Scientist: How does a small helical binder grip a surface where greasy side chains lie among charged and polar ones? It has to cover the former without stranding the latter. Our target is a DUF6086 family protein from Polymorphospora rubra.

Target sequence: MSCYFQVGEQIVWNPSNGVAHLFVDQSMAISRLIGHESGVGAIIQDECQIEVDAFQRFVQLLVNTYQESNHTVLRALVRGYLGMSLALAARIGGRVEIAEADRGTWRTLMAENQAAMPV

Starting minibinder: QDNYSKEFLLELLGVQYNHFVRFIAQLRARLEANGGDEEEEEEIDELEEEKMEWFEELLEEIES

Colleague: All the structures and binding outcomes we discuss are computed, not measured. The binder's first helix lies across target residues including Asp25, Gln26, Leu33 and Leu77, while its second covers target Val73 and Ala76. Each candidate is compared with the parent, the best design so far.

Scientist: What happens with Leu12Ala/Phe23Arg?

Colleague: Predicted affinity falls sharply, and no reliable binding arrangement emerges. In the parent's first helix, Leu12 rests against target Ile30 and Leu77, and Phe23 against target Val119. Shrinking one and charging the other probably removes hydrophobic support, though their effects can't be separated.

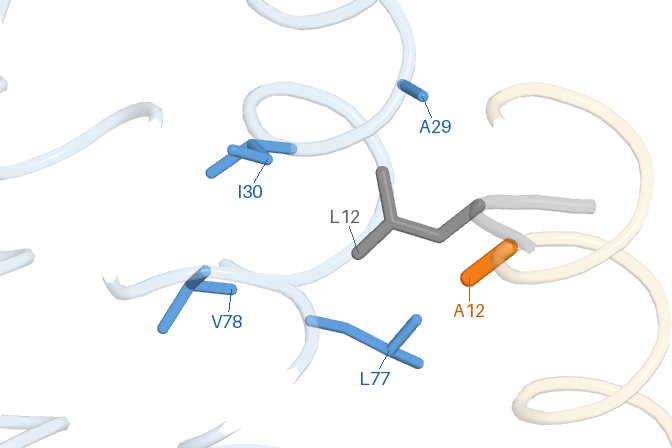
Leu12Ala near target Ala29, Ile30, Leu77 and Val78, with the old side chain gray, the new one orange and target residues blue. Only one of the repeated predictions is pictured each time, with dashes for its possible hydrogen bonds; the text goes by what most predictions agree on, which may be fewer bonds.

Scientist: And Lys51Val/Ile62Val, in the second helix?

Colleague: There is a large fall in predicted affinity. Position 51 has no lasting target contact either way, and Val62 meets target Val73 as isoleucine does. The contacts don't explain this, although valine's poor fit in helices could contribute.

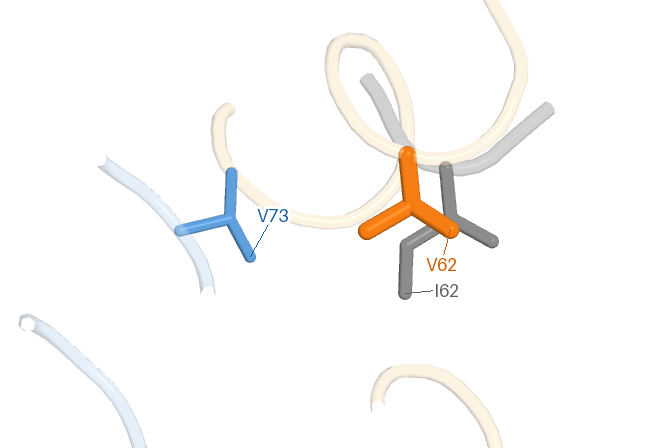
Ile62Val beside target Val73.

Scientist: How does Phe8Trp/Arg30Glu fare?

Colleague: Predicted affinity rises, and this becomes the parent. In the first helix, Trp8 keeps phenylalanine's contact with target Leu33 and also reaches target Arg32, so the broader ring may cover more surface. Binder position 30 makes no consistent contact, but its charge reversal could still matter.

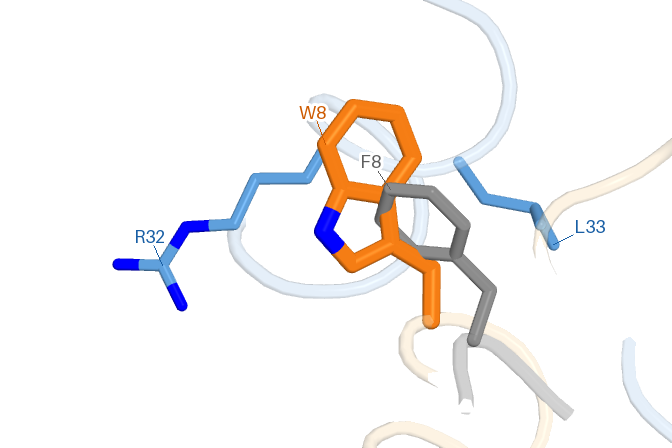
Phe8Trp with target Arg32 and Leu33.

Scientist: What about Leu9Lys/Ile62Leu?

Colleague: That candidate's predicted affinity falls steeply. Leu9, in the first helix, touches target Leu33 in this parent, whereas lysine hydrogen-bonds to target His71. Binder Tyr4 trades that histidine for target Thr65, and position 62 stays on target Val73. The new bond may be poor compensation for disturbed hydrophobic packing.

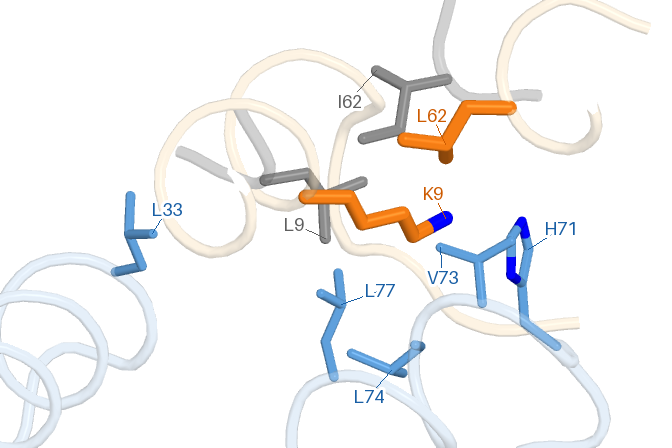
Leu9Lys/Ile62Leu among target Leu33, His71, Val73, Leu74 and Leu77.

Scientist: What does Glu11Met/Leu58Phe do?

Colleague: Predicted affinity falls a long way. Met11 keeps target Ala29 but gives up glutamate's salt bridge to target Arg32. In the second helix, Phe58 still meets target Val73, Ala76 and Leu77, yet the binder shifts, and its Leu13 and Trp54 lose their contacts. The ring may be too bulky there.

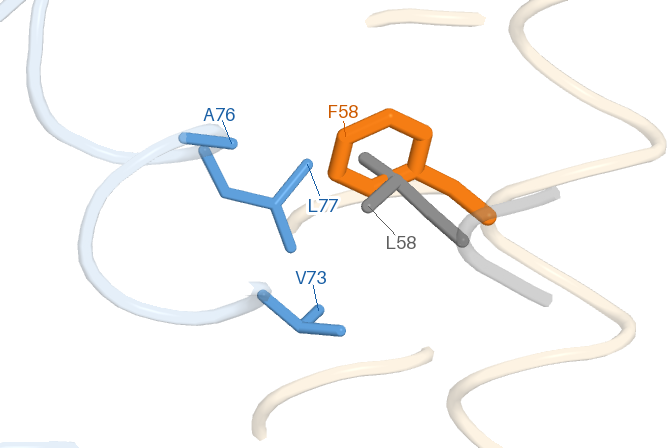
Leu58Phe against target Val73, Ala76 and Leu77.

Scientist: And Gln1Leu/Leu9Met?

Colleague: Predicted affinity falls. At the binder's tip, Gln1 only grazes target Asn70, and leucine finds no stable partner. Met9 leaves target Leu33 for His71, Val73 and Leu77, so reaching more neighbors need not mean a better fit.

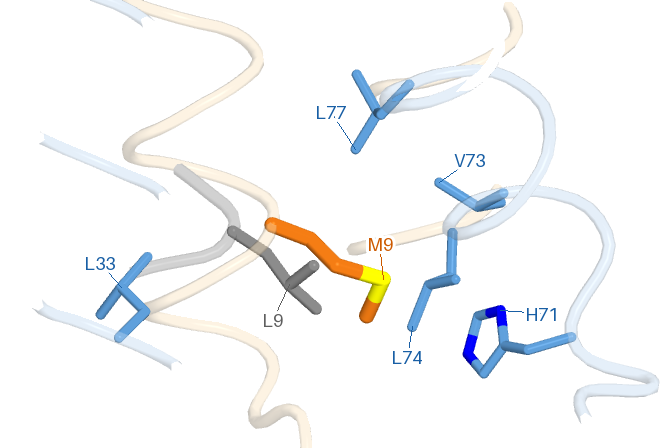
Leu9Met with target Leu33, His71, Val73, Leu74 and Leu77.

Scientist: How about Tyr4Gln/Val15Asn?

Colleague: The fall in predicted affinity is large. Tyr4, in the opening loop, nestles against target Leu33, His71 and Leu74, and glutamine holds none of them. Val15, in the first helix, leans on target Asp25 and Gln26, which asparagine merely brushes. Both changes appear to sacrifice close packing.

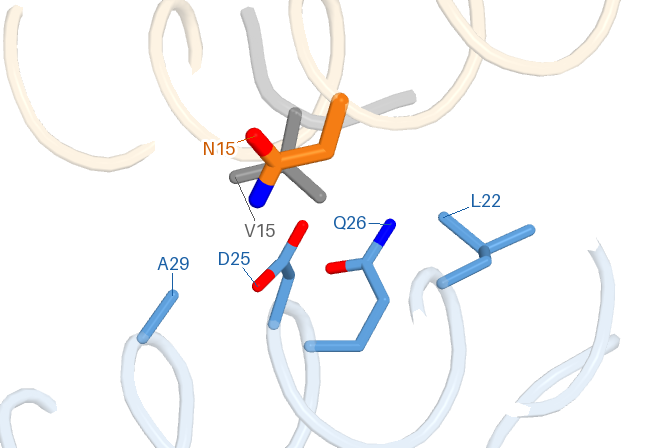
Val15Asn near target Leu22, Asp25, Gln26 and Ala29.

Scientist: Where does Gln1Tyr/Gln16Ile land?

Colleague: Predicted affinity falls far below the parent's. Gln16, in the first helix, hydrogen-bonds to target Gln26 and the backbone of target Leu77. Isoleucine's side chain can form neither bond and hardly reaches those residues, while Tyr1 stays unengaged. Losing the bonds is the likelier cause.

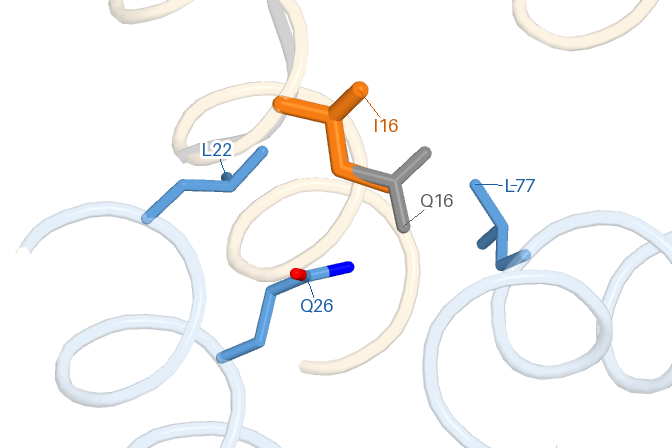
Gln16Ile near target Leu22, Gln26 and Leu77.

Scientist: What comes of Leu12Phe/Phe23Leu?

Colleague: A steep fall in predicted affinity. Phe12 keeps leucine's target neighbors, Gln26, Ala29, Ile30 and Leu77, and adds Val78. Leu23 loses the contact that phenylalanine makes with target Pro118 in this parent. Crowding at the first position or lost reach at the second could be responsible.

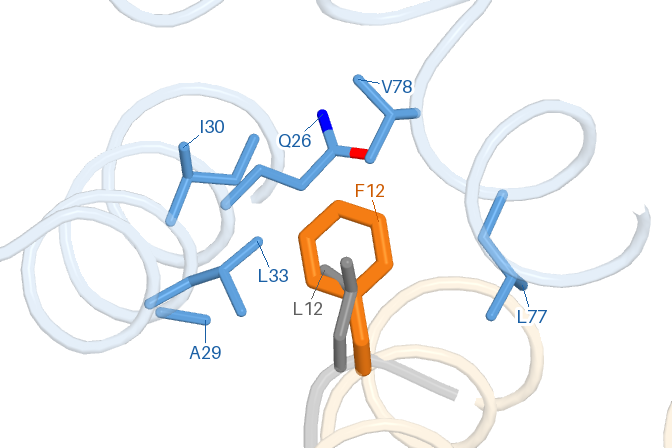
Leu12Phe among target Gln26, Ala29, Ile30, Leu33, Leu77 and Val78.

Scientist: And Tyr4Phe/Gln16Phe?

Colleague: Predicted affinity falls heavily, with no trustworthy placement of the binder. Position 4 loses only a hydroxyl, whereas position 16 swaps its hydrogen-bonding amide for a bulky ring. I suspect the latter, but this candidate doesn't isolate it.

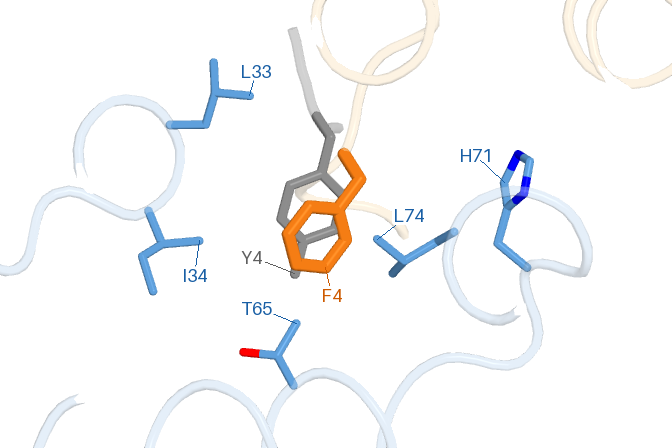
Tyr4Phe near target Leu33, Ile34, Thr65, His71 and Leu74.

Scientist: What is the result of Leu12Ile/Val15Lys?

Colleague: Predicted affinity holds about level, and the parent stays. Ile12 retains only target Leu77, while Lys15 lies against target Asp25. Binder His19 loses target His21 and its hydrogen bond to Asp25, touching target Gly18 and Val19 instead. Positive charge near the aspartate might offset the losses, though no salt bridge appears.

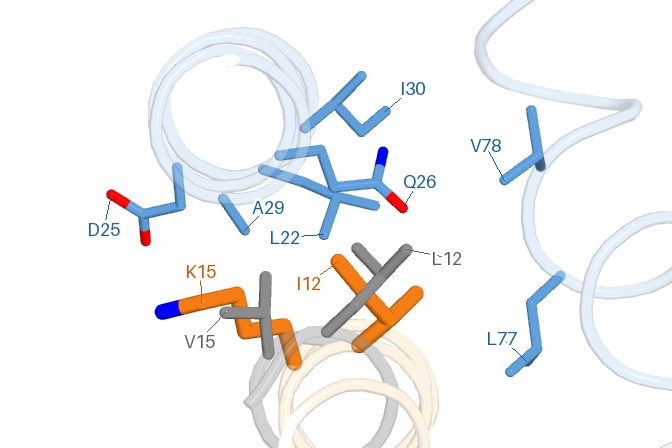
Leu12Ile/Val15Lys with target Leu22, Asp25, Gln26, Ala29, Ile30, Leu77 and Val78.

Scientist: How does Val15His/Gln16Val compare?

Colleague: Predicted affinity falls drastically, and the binder's position becomes uncertain. Valine at 16 cannot supply glutamine's hydrogen bonds, and histidine brings a ring to the spot where Val15 meets target Asp25 and Gln26. Either could unseat the helix.

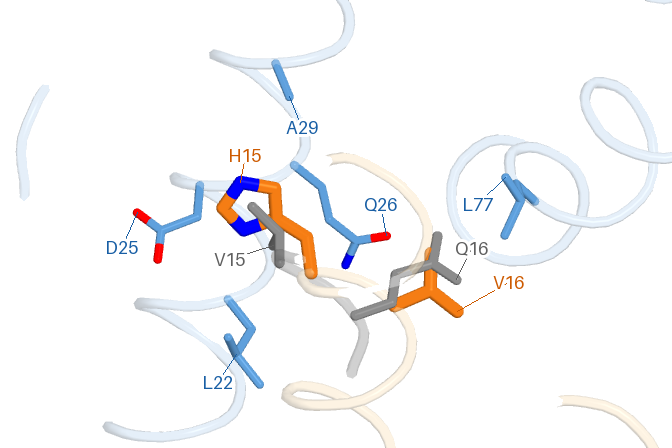
Val15His/Gln16Val near target Leu22, Asp25, Gln26, Ala29 and Leu77.

Scientist: What about Leu13Phe/Glu61Tyr?

Colleague: Here predicted affinity falls sharply. Position 13, in the first helix, still touches target Leu77, and position 61, in the second, still touches target Val73. The larger rings find no new partners, and the contacts leave the fall unexplained.

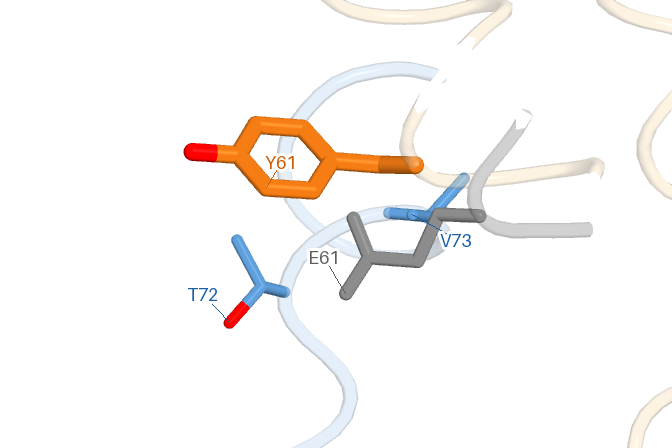
Glu61Tyr beside target Thr72 and Val73.

Scientist: And Trp8Arg/Glu11Phe?

Colleague: Predicted affinity rises, making this the new parent. Arg8 keeps tryptophan's contact with target Leu33 and hydrogen-bonds to the backbone of target Arg32. Phe11 gives up the salt bridge to Arg32 and lies on target Met28 and Ala29. The backbone bond and added hydrophobic cover may together outweigh an exposed charge pair, but neither change can be credited alone.

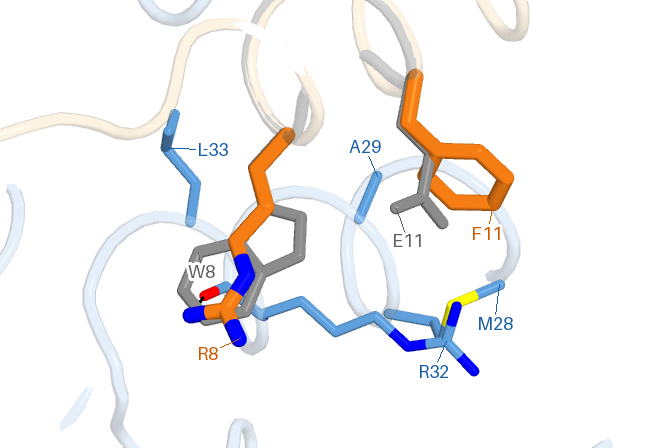
Trp8Arg/Glu11Phe with target Met28, Ala29, Arg32 and Leu33.

Scientist: What does His19Gln/Leu58Ala give?

Colleague: A large fall in predicted affinity. His19, in the first helix, touches target His21 and Leu22 and hydrogen-bonds to Asp25; glutamine bonds instead to target Gln26 and the Leu22 backbone. Ala58 keeps target Val73 but loses Ala76 and Leu77. Binder Leu9 and Gln16 gain some packing, apparently too little to compensate.

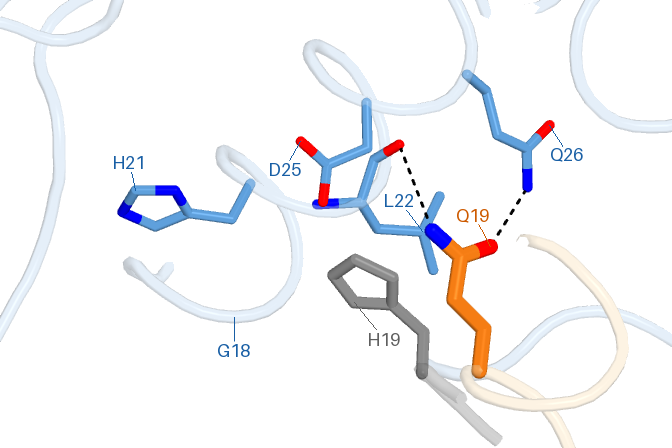
His19Gln near target Gly18, His21, Leu22, Asp25 and Gln26.

Scientist: And Val15Leu/Leu58Phe?

Colleague: Predicted affinity falls substantially. Leu15 adds target Gln26 to valine's contact with Asp25, while Phe58 loses target Leu77. Binder Asp2 and Trp54 gain contacts, but Phe11, Leu12 and His19 each lose some. The extra bulk may tilt the binder, echoing the earlier Phe58 candidate.

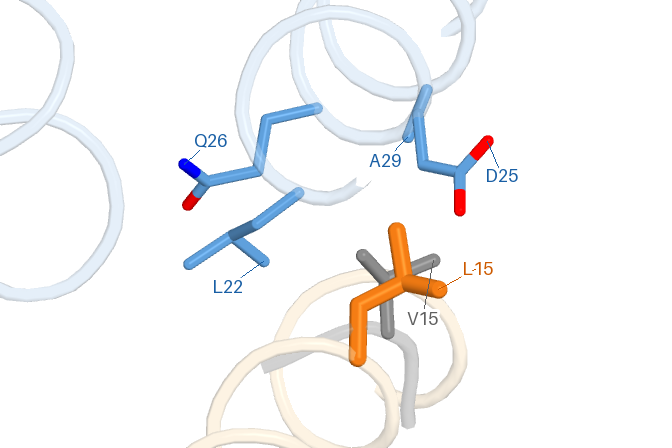
Val15Leu near target Leu22, Asp25, Gln26 and Ala29.

Scientist: Which design is best overall?

Colleague: The one carrying Phe8Arg/Glu11Phe/Arg30Glu relative to the start. Its predicted affinity is far higher, and its interface is modelled with confidence.

Final sequence: QDNYSKERLLFLLGVQYNHFVRFIAQLRAELEANGGDEEEEEEIDELEEEKMEWFEELLEEIES

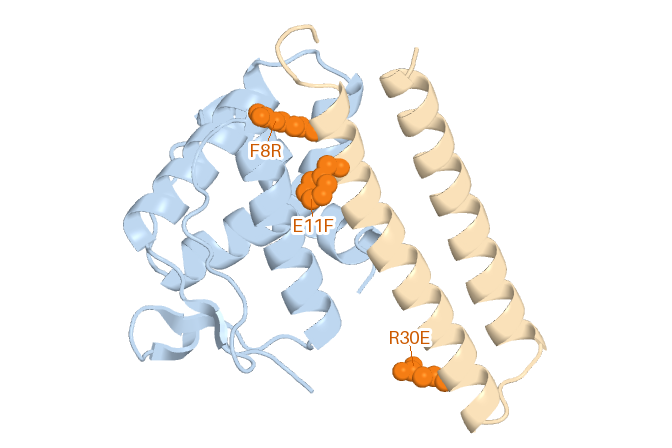
The final complex, with the target pale blue, the binder pale orange and side chains that differ from the start as orange spheres.

Scientist: So what does this target want from a binder?

Colleague: The predictions favor medium-sized aliphatic side chains on its hydrophobic patch: binder Leu9 at target Leu33, Leu12 and Leu13 at target Leu77, and Leu58 and Ile62 at target Val73. They also favor keeping binder Gln16 bonded to target Gln26 and the Leu77 backbone, with His19 and a compact Val15 beside target Asp25, though Ile12 with Lys15 is tolerated.

Around the edges, they favor binder Tyr4 against target Leu33, His71 and Leu74, Arg8 at the backbone of target Arg32, Phe11 over target Met28 and Ala29, and Phe20 and Phe23 on target Pro118. The salt bridge to Arg32 looks dispensable.

Since the changes come in pairs, the cautions are inferences. The predictions argue against hydrophobic replacements at binder position 16, alanine or rings at 12 and 58, and lysine or methionine at 9.